# Nanobody substitutions against a Campylobacter AraC family regulator

The target is an AraC family transcriptional regulator from Campylobacter, possibly a single domain of it.

Target sequence: MADQLYPAYGHVQTPIEALSFYRQSEPSDFIATIYEPSVYLCLRGGKMVEFSGKQYRYDTQKFLLCASDLPLLGRVEHCPFLSVSIKFQSEDILEALKEIEGQSHAGRLP

Starting nanobody, numbered sequentially: DVQLVESGGGLVQPGGSLRLSCAASESISNFKMMAWYRQGPGEQRELVAVISRKGLSNYADSVKGRFTISRDNAKNMVYLLMSNLRPEDTAVYYCNRNHVPPWGQGTQVTVSS

Here is the predicted structure of the unmutated complex.
């Protein structure tokens, strides 16, 4: 299939375990994905994710904080899309992120 | 390579129910997600439902409230319970992990009077 040869969706794991990138060149229908405890930053474009009927968007002006493993339906709305995922596992890091909760550039997933 | 075999499809009347099964050749307990997709005649494959390794699930809008995805890690099985079936649910149903080829042969569900 075309996705196998020329993937529209490209996850790139860096040598740093906590750090990965995702790119997508064209809009698509909803795709299942798992967000893990991470900060999701957008360098280009914008993406909408959905869980339990609620929509969350992030773009170059807004990032998402995910505190748990979450099965999302995602759709890239503005292409080209490039995002960065920065994983965290420590409860201390999660607690520090909660202390910055409420900043206008942060969206928090449930 | 994990092999996934879908079964449980068939012919059913509108409003009926069906349970699809997906048997895995290896342990699924460490897979981040398992999902069901479907493809109708002349259509592209679309997501139906997804379940995480911890049992949280999500659904396409078209099936919410009617379909339930579940997993049994001990038996290496994933299920899709379909209720209140409609003609537009007619499709070949596939299970998959991480949206990654290869795809199995799928199981046909036909909803018709």
């Amino acid at each position: 299939m075309a996705d196998q040869l020329y993937p529209a969706y490209g996850h790139v794991q860096t040598p740093i375990e906590a750090l990965s990138f995702y790119r997508q060149s064209e809009p698509s229908d909803f795709i299942a994905t798992i967000y893990e405890p991470s900060v999701y930053l957008c360098l280009r474009g914008g993406k909408m994710v959905e869980f339990s009927g609620k929509q969350y968007r992030y773009d170059t002006q807004k990032f998402l904080l995910c505190a748990s493993d979450l099965p999302l339906l995602g759709r890239v709305e503005h292409c080209p899309f490039l995002s960065v995922s920065i994983k965290f596992q420590s409860e201390d890091i999660l607690e520090a992120l909660k202390e910055i909760e409420g900043q206008s550039h942060a969206g928090r997933l449930p | 390579d994990v092999q996934l075999v879908e079964s449980g499809g068939g012919l059913v009347q509108p409003g009926g129910s069906l349970r699809l099964s997906c048997a895995a050749s290896e342990s699924i307990s460490n897979f981040k997600m398992m999902a069901w997709y479907r493809q109708g005649p002349g259509e592209q494959r679309e997501l139906v439902a997804v379940i995480s390794r911890k049992g949280l699930s999500n659904y396409a809008d078209s099936v919410k409230g009617r379909f339930t995805i579940s997993r049994d890690n001990a038996k290496n099985m994933v299920y899709l319970l379909m209720s209140n079936l409609r003609p537009e649910d007619t499709a070949v149903y596939y299970c998959n992990r991480n949206h990654v080829p290869p795809w199995g042969q799928g199981t046909q569900v036909t909803v018709s009077s």

All structures here are computed, and every statement about binding is a prediction from the modelled interface, not a measurement.

## p.Leu56Pro

Leu56, in the binder's CDR2, packs against target Pro71. The proline mutant ranks about level with the starting sequence, which remains the working design. Pro56 still lies against Pro71, so a compact nonpolar ring appears to serve about as well as leucine here.

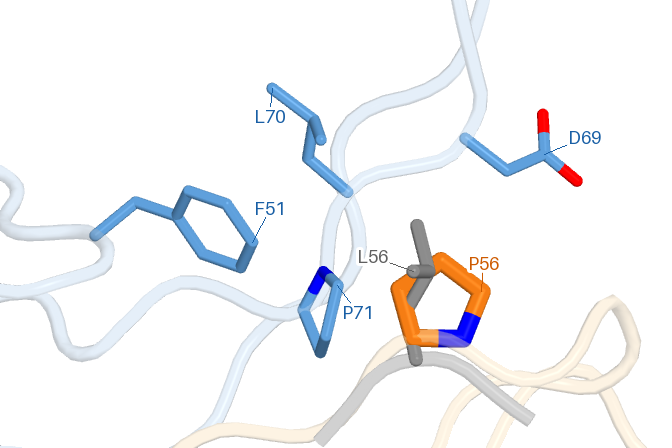
p.Leu56Pro near target Phe51, Asp69, Leu70 and Pro71, with the old side chain gray, the new one orange and target residues blue. These views use one predicted model apiece and draw its polar contacts as dashes; some don't hold up in repeat predictions, and the text doesn't count them.

## p.Asn98Ser

Asn98, in CDR3, makes no lasting contact with the target. The mutant scores above the starting sequence and becomes the working design. Ser98 has no stable contact either, but binder Leu47 now meets target Phe30, and binder His99 meets target Ile31. The benefit is probably indirect, with the smaller side chain letting its neighbours settle closer to the target.

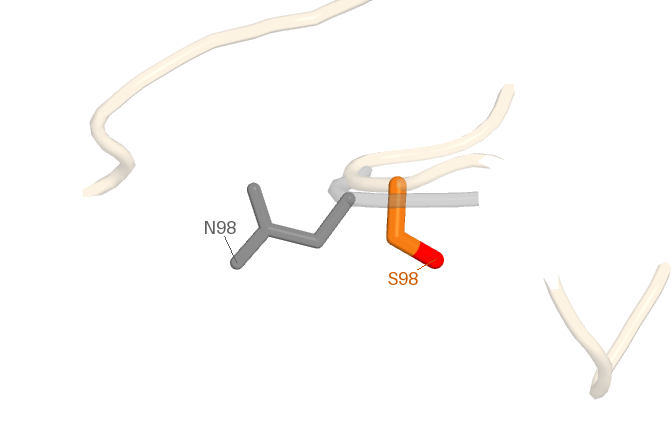
p.Asn98Ser, with no target residue near enough to draw.

## p.Asn58Tyr

Asn58, in CDR2, hydrogen-bonds to the backbone of target Glu50 and Pro71 while resting against Phe51, Pro71 and Leu73. With tyrosine, the modelled interface deteriorates sharply. No reliable binding pose emerges. Asparagine's short amide can both donate and accept hydrogen bonds, and a large aromatic ring probably cannot reproduce that geometry.

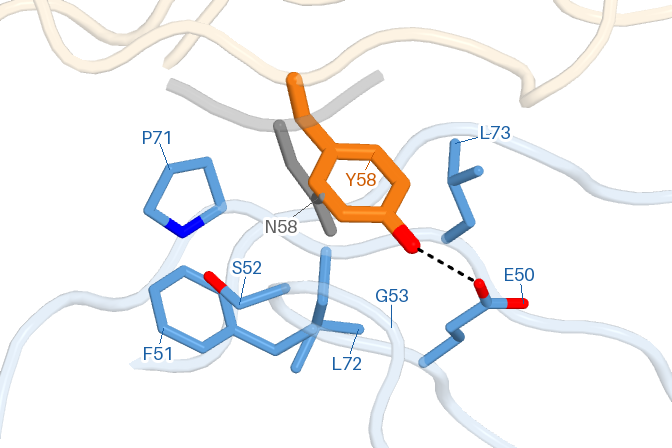
p.Asn58Tyr among target Glu50, Phe51, Ser52, Pro71 and Leu73.

## p.Lys32Arg/p.His99Arg

In CDR1, Lys32 packs against target Glu36 and forms a salt bridge with it, close to the like-charged target Lys87. In CDR3, His99 touches target Ile31. The double mutant ranks far lower than the working design, and its placement on the target is uncertain. Arginine's bulkier charged group might fit poorly near Lys87 or against nonpolar Ile31, but neither substitution is tested alone.

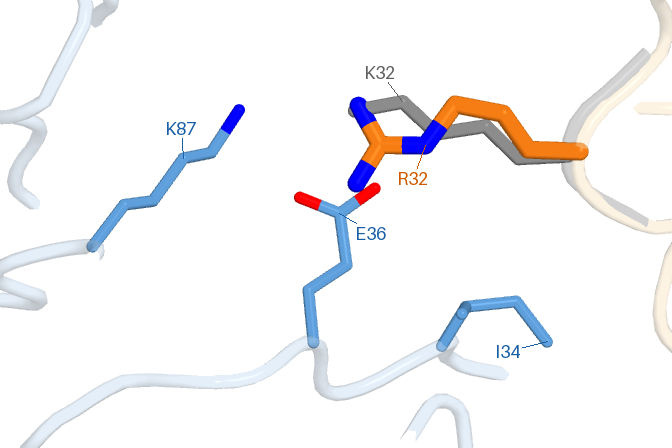
p.Lys32Arg near target Ile34, Glu36 and Lys87, with the mutant overlaid on the earlier design's pose.

## p.Asn58Trp

Tryptophan replaces the CDR2 asparagine that bonds to the backbone of target Glu50 and Pro71. This mutant scores far below the working design and yields no dependable pose. As with tyrosine, extra nonpolar surface seems no substitute for a well-placed amide.

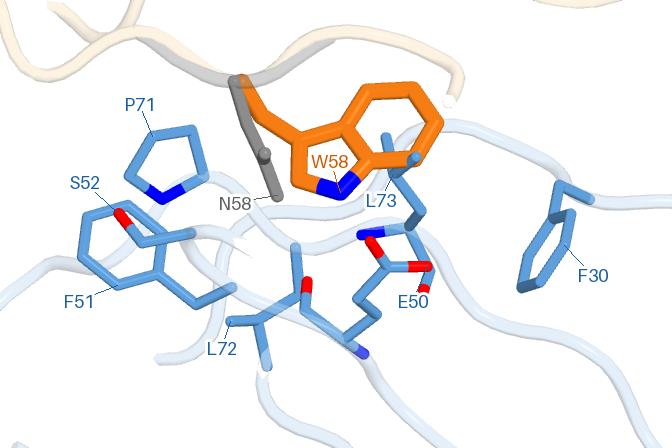
p.Asn58Trp near target Glu50, Phe51, Pro71 and Leu73, superimposed on the earlier design's pose.

## p.Ser52Pro

Binder Ser52, in CDR2, sits against target Pro71. Proline here ranks much lower, and the complex cannot be modelled with confidence. Proline removes a backbone NH and restricts backbone angles, so it may distort the loop that faces Pro71. Its tolerance at position 56 does not extend across CDR2.

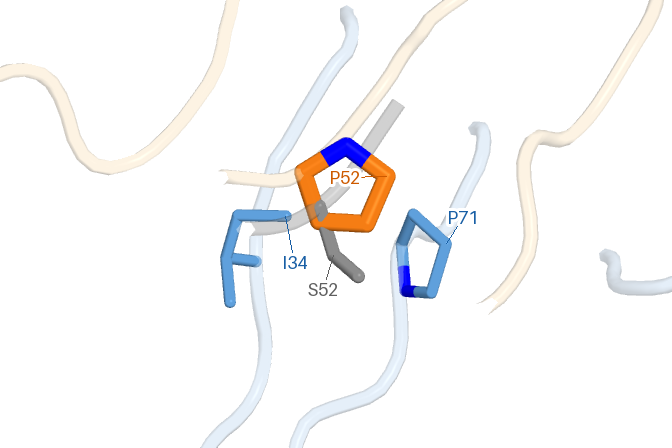
Binder p.Ser52Pro beside target Ile34 and Pro71.

## p.Ser57Asp/p.Pro101Ala

Ser57, in CDR2, only grazes target Phe51 and Pro71, and Pro101, in CDR3, has no persistent target contact. The modelled interface improves, and both substitutions join Ser98 in the working design.

Asp57 stays peripheral and Ala101 stays clear of the target, but binder Asn58 gains a hydrogen bond to the backbone of target Ser52. A subtle adjustment of the loops may be responsible, although the gain cannot be assigned to either substitution.

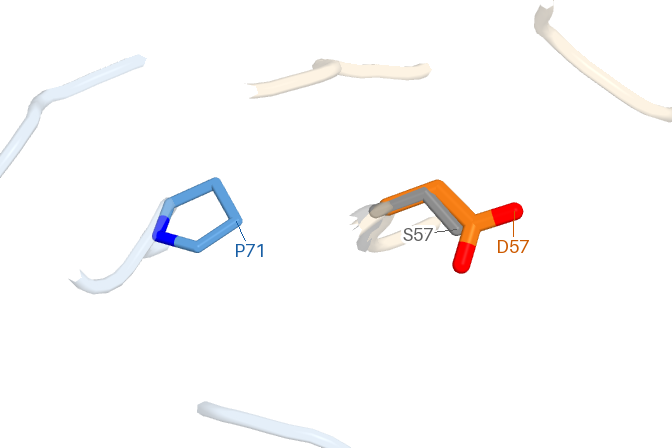
p.Ser57Asp beside target Pro71.

## p.Val50Met/p.Tyr59Lys

Both positions are in CDR2, where Val50 packs against target Ala32 and Pro71, and Tyr59 brushes target Leu73. The mutant scores below the working design and is dropped.

Met50 keeps valine's partners and also reaches target Leu72, while Lys59 remains marginal. Elsewhere, binder Met33 loses target Thr33, binder Leu47 loses target Phe30, and binder Tyr37 loses its hydrogen bond to the backbone of target Ala32. The longer methionine may push this target strand away, though a role for the lysine is not excluded.

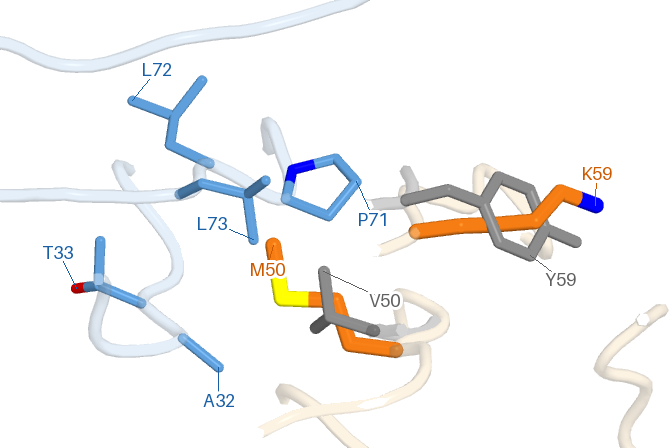
p.Val50Met/p.Tyr59Lys with target Ala32, Thr33, Pro71, Leu72 and Leu73.

## p.Asp57Ser/p.Asn58Ser

Asp57, which lightly touches target Phe51 and Pro71, reverts to serine. Serine also replaces Asn58, which now bonds to the backbone of target Glu50, Ser52 and Pro71. The pair ranks far lower than the working design, with no trustworthy pose. Earlier designs dock with Ser57, so the lost amide at position 58 is the likelier cause.

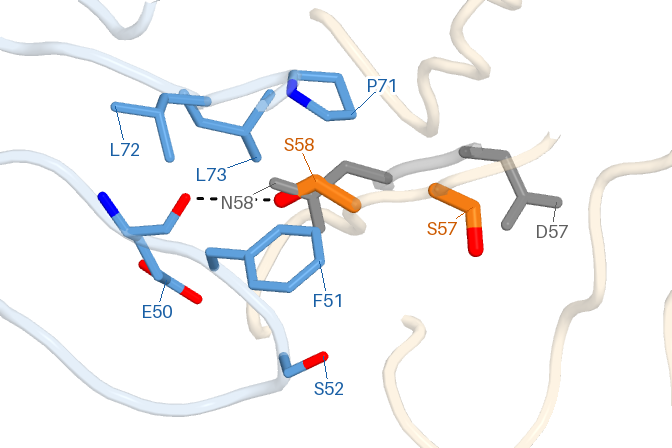
p.Asp57Ser/p.Asn58Ser near target Glu50, Phe51, Ser52, Pro71 and Leu73.

## p.Asn58Gly

Glycine removes the side chain that bonds to the target backbone and packs against target Phe51, Pro71 and Leu73. The modelled interface deteriorates severely, leaving no well-defined pose. Glycine cannot crowd the site, so excess bulk alone does not explain the sensitivity of this position. The asparagine's own interactions appear to be needed.

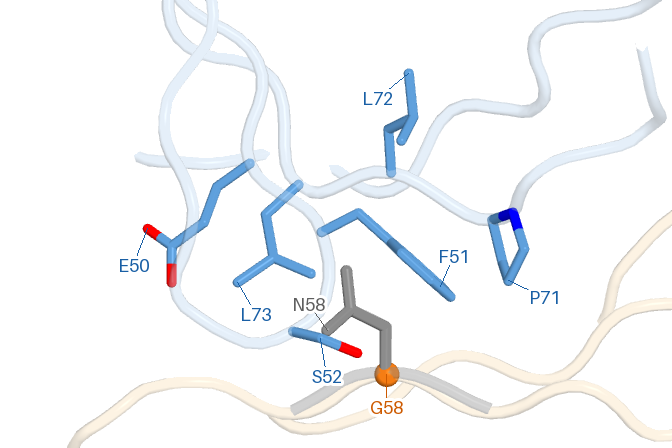
p.Asn58Gly near target Glu50, Phe51, Ser52 and Pro71, overlaid on the earlier design's pose.

## p.Asn58Ser

Serine replaces Asn58 and its bonds to target Glu50, Ser52 and Pro71, this time with Asp57 retained. The mutant scores far below the working design and again lacks a convincing pose. This substitution is therefore enough to account for the earlier double mutant's result. A hydroxyl is polar, but probably too short to bridge the backbone groups that the amide reaches.

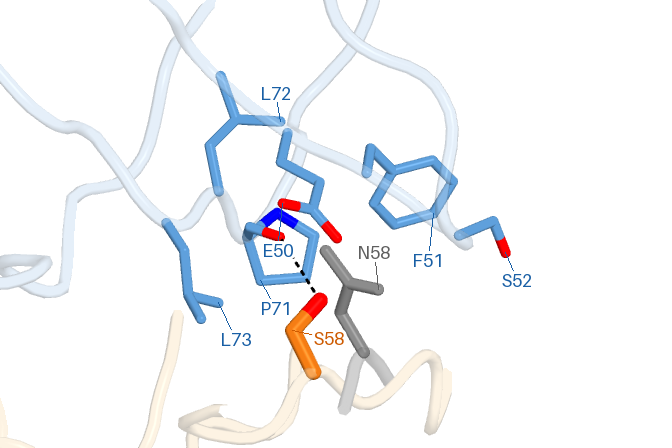
p.Asn58Ser facing target Glu50, Phe51, Ser52, Pro71 and Leu73.

## p.Ala35Pro/p.Asn58Ile

Ala35, at the end of CDR1, makes slight contact with target Ala32, while Asn58 holds the target backbone around Glu50 and Pro71. This combination ranks far lower and cannot be placed reliably. Isoleucine is close to asparagine in size but has no side-chain hydrogen-bonding groups, which fits the other results at position 58. Pro35 may also disturb the binder's fold, and the two effects cannot be separated.

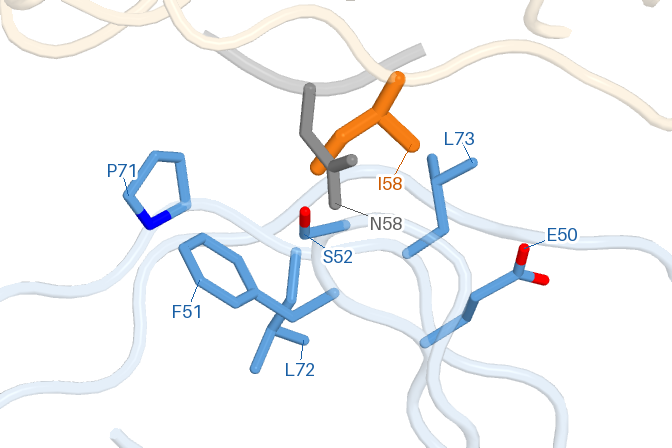
p.Asn58Ile among target Glu50, Phe51, Ser52, Pro71 and Leu73.

## p.Tyr59Leu

Binder Tyr59 has only a glancing contact with target Leu73. The leucine mutant scores about the same, so the working design keeps tyrosine. Leu59 is equally marginal, suggesting that the interface depends on neither the aromatic ring nor its hydroxyl.

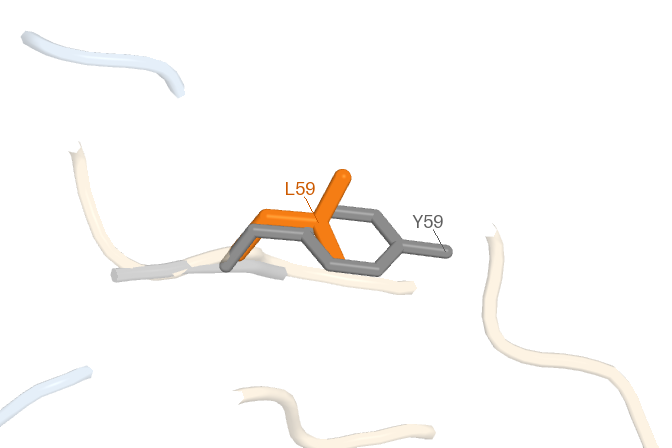
p.Tyr59Leu, with no target residue within drawing distance.

## p.Asp57Glu/p.Tyr59His

These CDR2 residues flank Asn58, with Asp57 skimming target Phe51 and Pro71, and Tyr59 skimming target Leu73. The modelled interface is essentially unchanged, and neither substitution is kept. Glu57 and His59 make the same faint contacts, probably because both side chains lie largely outside the interface.

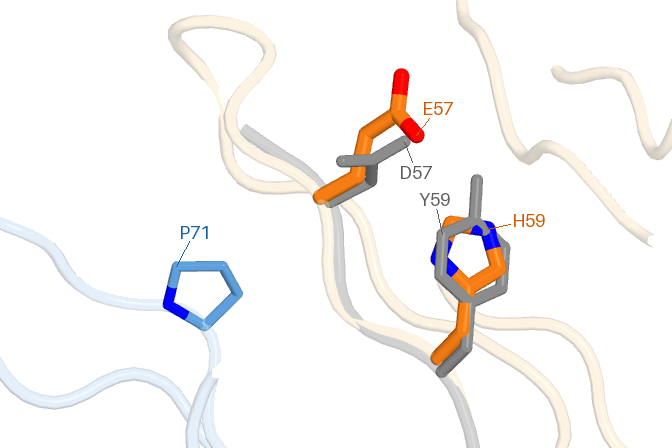
p.Asp57Glu/p.Tyr59His near target Pro71.

## p.Met33Leu

Met33, in the binder's CDR1, lies along the target strand at Ala32, Thr33 and Ile34. The leucine mutant ranks higher and becomes the working design.

Leu33 preserves those contacts and adds target Pro71, while binder Tyr37 now packs against target Ala32. Leucine is similarly hydrophobic but shorter and branched, and it probably fills the space between the strand and Pro71 more snugly.

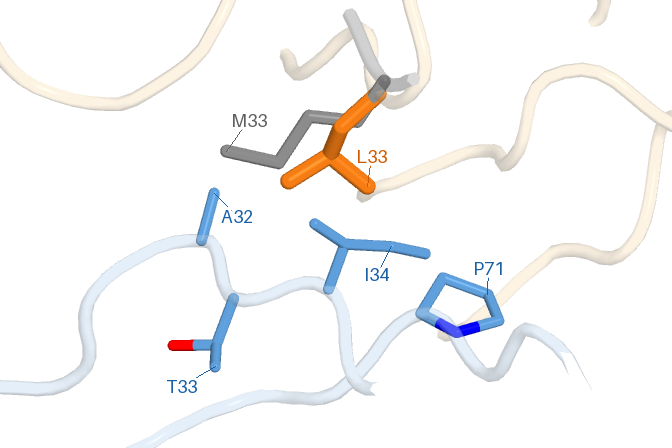
Binder p.Met33Leu against target Ala32, Thr33, Ile34 and Pro71.

## p.Ala35Arg/p.Ser98Asn

Binder Ala35 and Ser98 both sit at the fringe of target Ala32 in the working design. Here the first becomes arginine and the second reverts to asparagine. The mutant scores far below the working design.

The pose shifts, leaving Arg35 just touching target Thr33 and Asn98 just touching target His11. Binder Leu33 loses target Ala32 and Thr33, and binder Lys32 is no longer near target Lys87. A long, charged arginine probably does not fit where alanine sat, although the reversion also undoes an earlier gain.

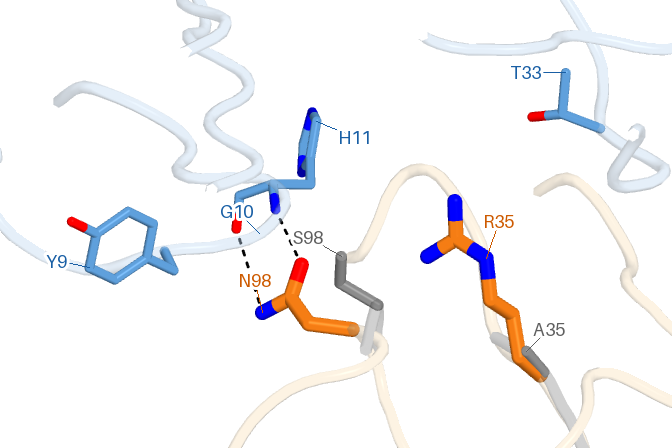
p.Ala35Arg/p.Ser98Asn near target Tyr9, Gly10, His11 and Thr33, with the previous binder overlaid on the new pose.

## p.Val50Ile/p.Leu56Phe

In CDR2, Val50 contacts target Ala32 and Pro71, and Leu56 now contacts target Phe51 as well as Pro71. The modelled interface deteriorates, and the working design stays as it is.

Ile50 additionally reaches target Leu72 and Leu73, and binder Lys64 meets target Ser52. However, Phe56 touches only Pro71, and binder Leu33 loses its contact with that proline. Added bulk may upset the close fit around Pro71, though either substitution could be responsible.

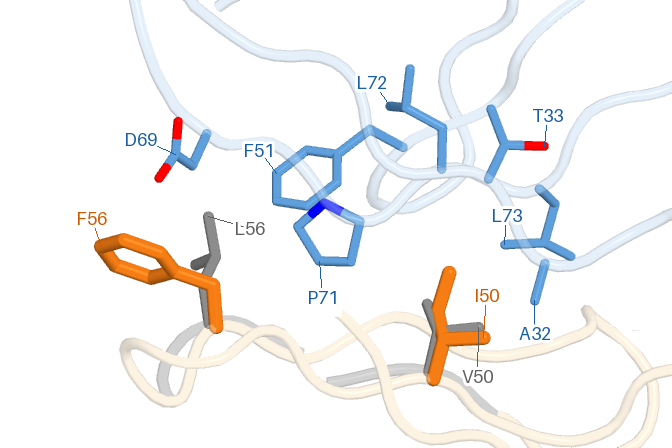
p.Val50Ile/p.Leu56Phe with target Ala32, Phe51, Pro71, Leu72 and Leu73.

## Final design

The best design is p.Met33Leu/p.Ser57Asp/p.Asn98Ser/p.Pro101Ala. It ranks far higher than the starting nanobody, and its interface is predicted with confidence.

Final sequence: DVQLVESGGGLVQPGGSLRLSCAASESISNFKLMAWYRQGPGEQRELVAVISRKGLDNYADSVKGRFTISRDNAKNMVYLLMSNLRPEDTAVYYCNRSHVAPWGQGTQVTVSS

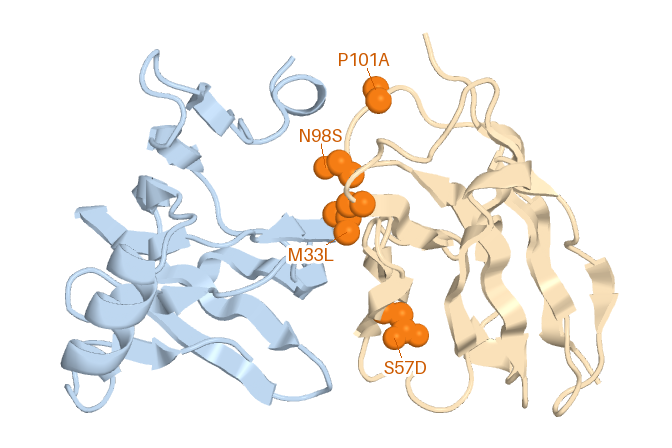
The final complex, with the target pale blue, the binder pale orange and side chains that differ from the start as orange spheres.

## What the predictions favor against this target

The predictions most clearly favor asparagine at binder position 58, where its amide bonds to the backbone of target Glu50, Ser52 and Pro71. Every mutant that replaces it, whether with something larger, smaller or nonpolar, loses a reliable pose.

They also favor closely fitting nonpolar side chains over target Phe30 to Ile34 and around Pro71. Binder Leu33 and Val50 span both patches, and binder Ser52 and Leu56 cover Pro71. From the framework, Leu47 packs against target Phe30, Ile31, Ala32 and Leu73, and Tyr37 bonds to the backbone of Ala32. At the edges, binder Lys32 pairs with target Glu36, and binder His99 rests on target Tyr9 and Ile31.

Serine is preferred to asparagine at binder position 98, apparently for indirect reasons. Asp57 and Ala101 are supported only as a pair, and positions 57 and 59 tolerate some variety.

Beyond replacing Asn58, the clearest substitution to avoid is proline at binder position 52. Larger residues at 50, proline or arginine at 35, and arginines at 32 and 99 also look unfavorable, though that evidence comes only from double mutants. In these models, a snug fit that preserves the hydrogen bonds to the target backbone matters more than a side chain that reaches further.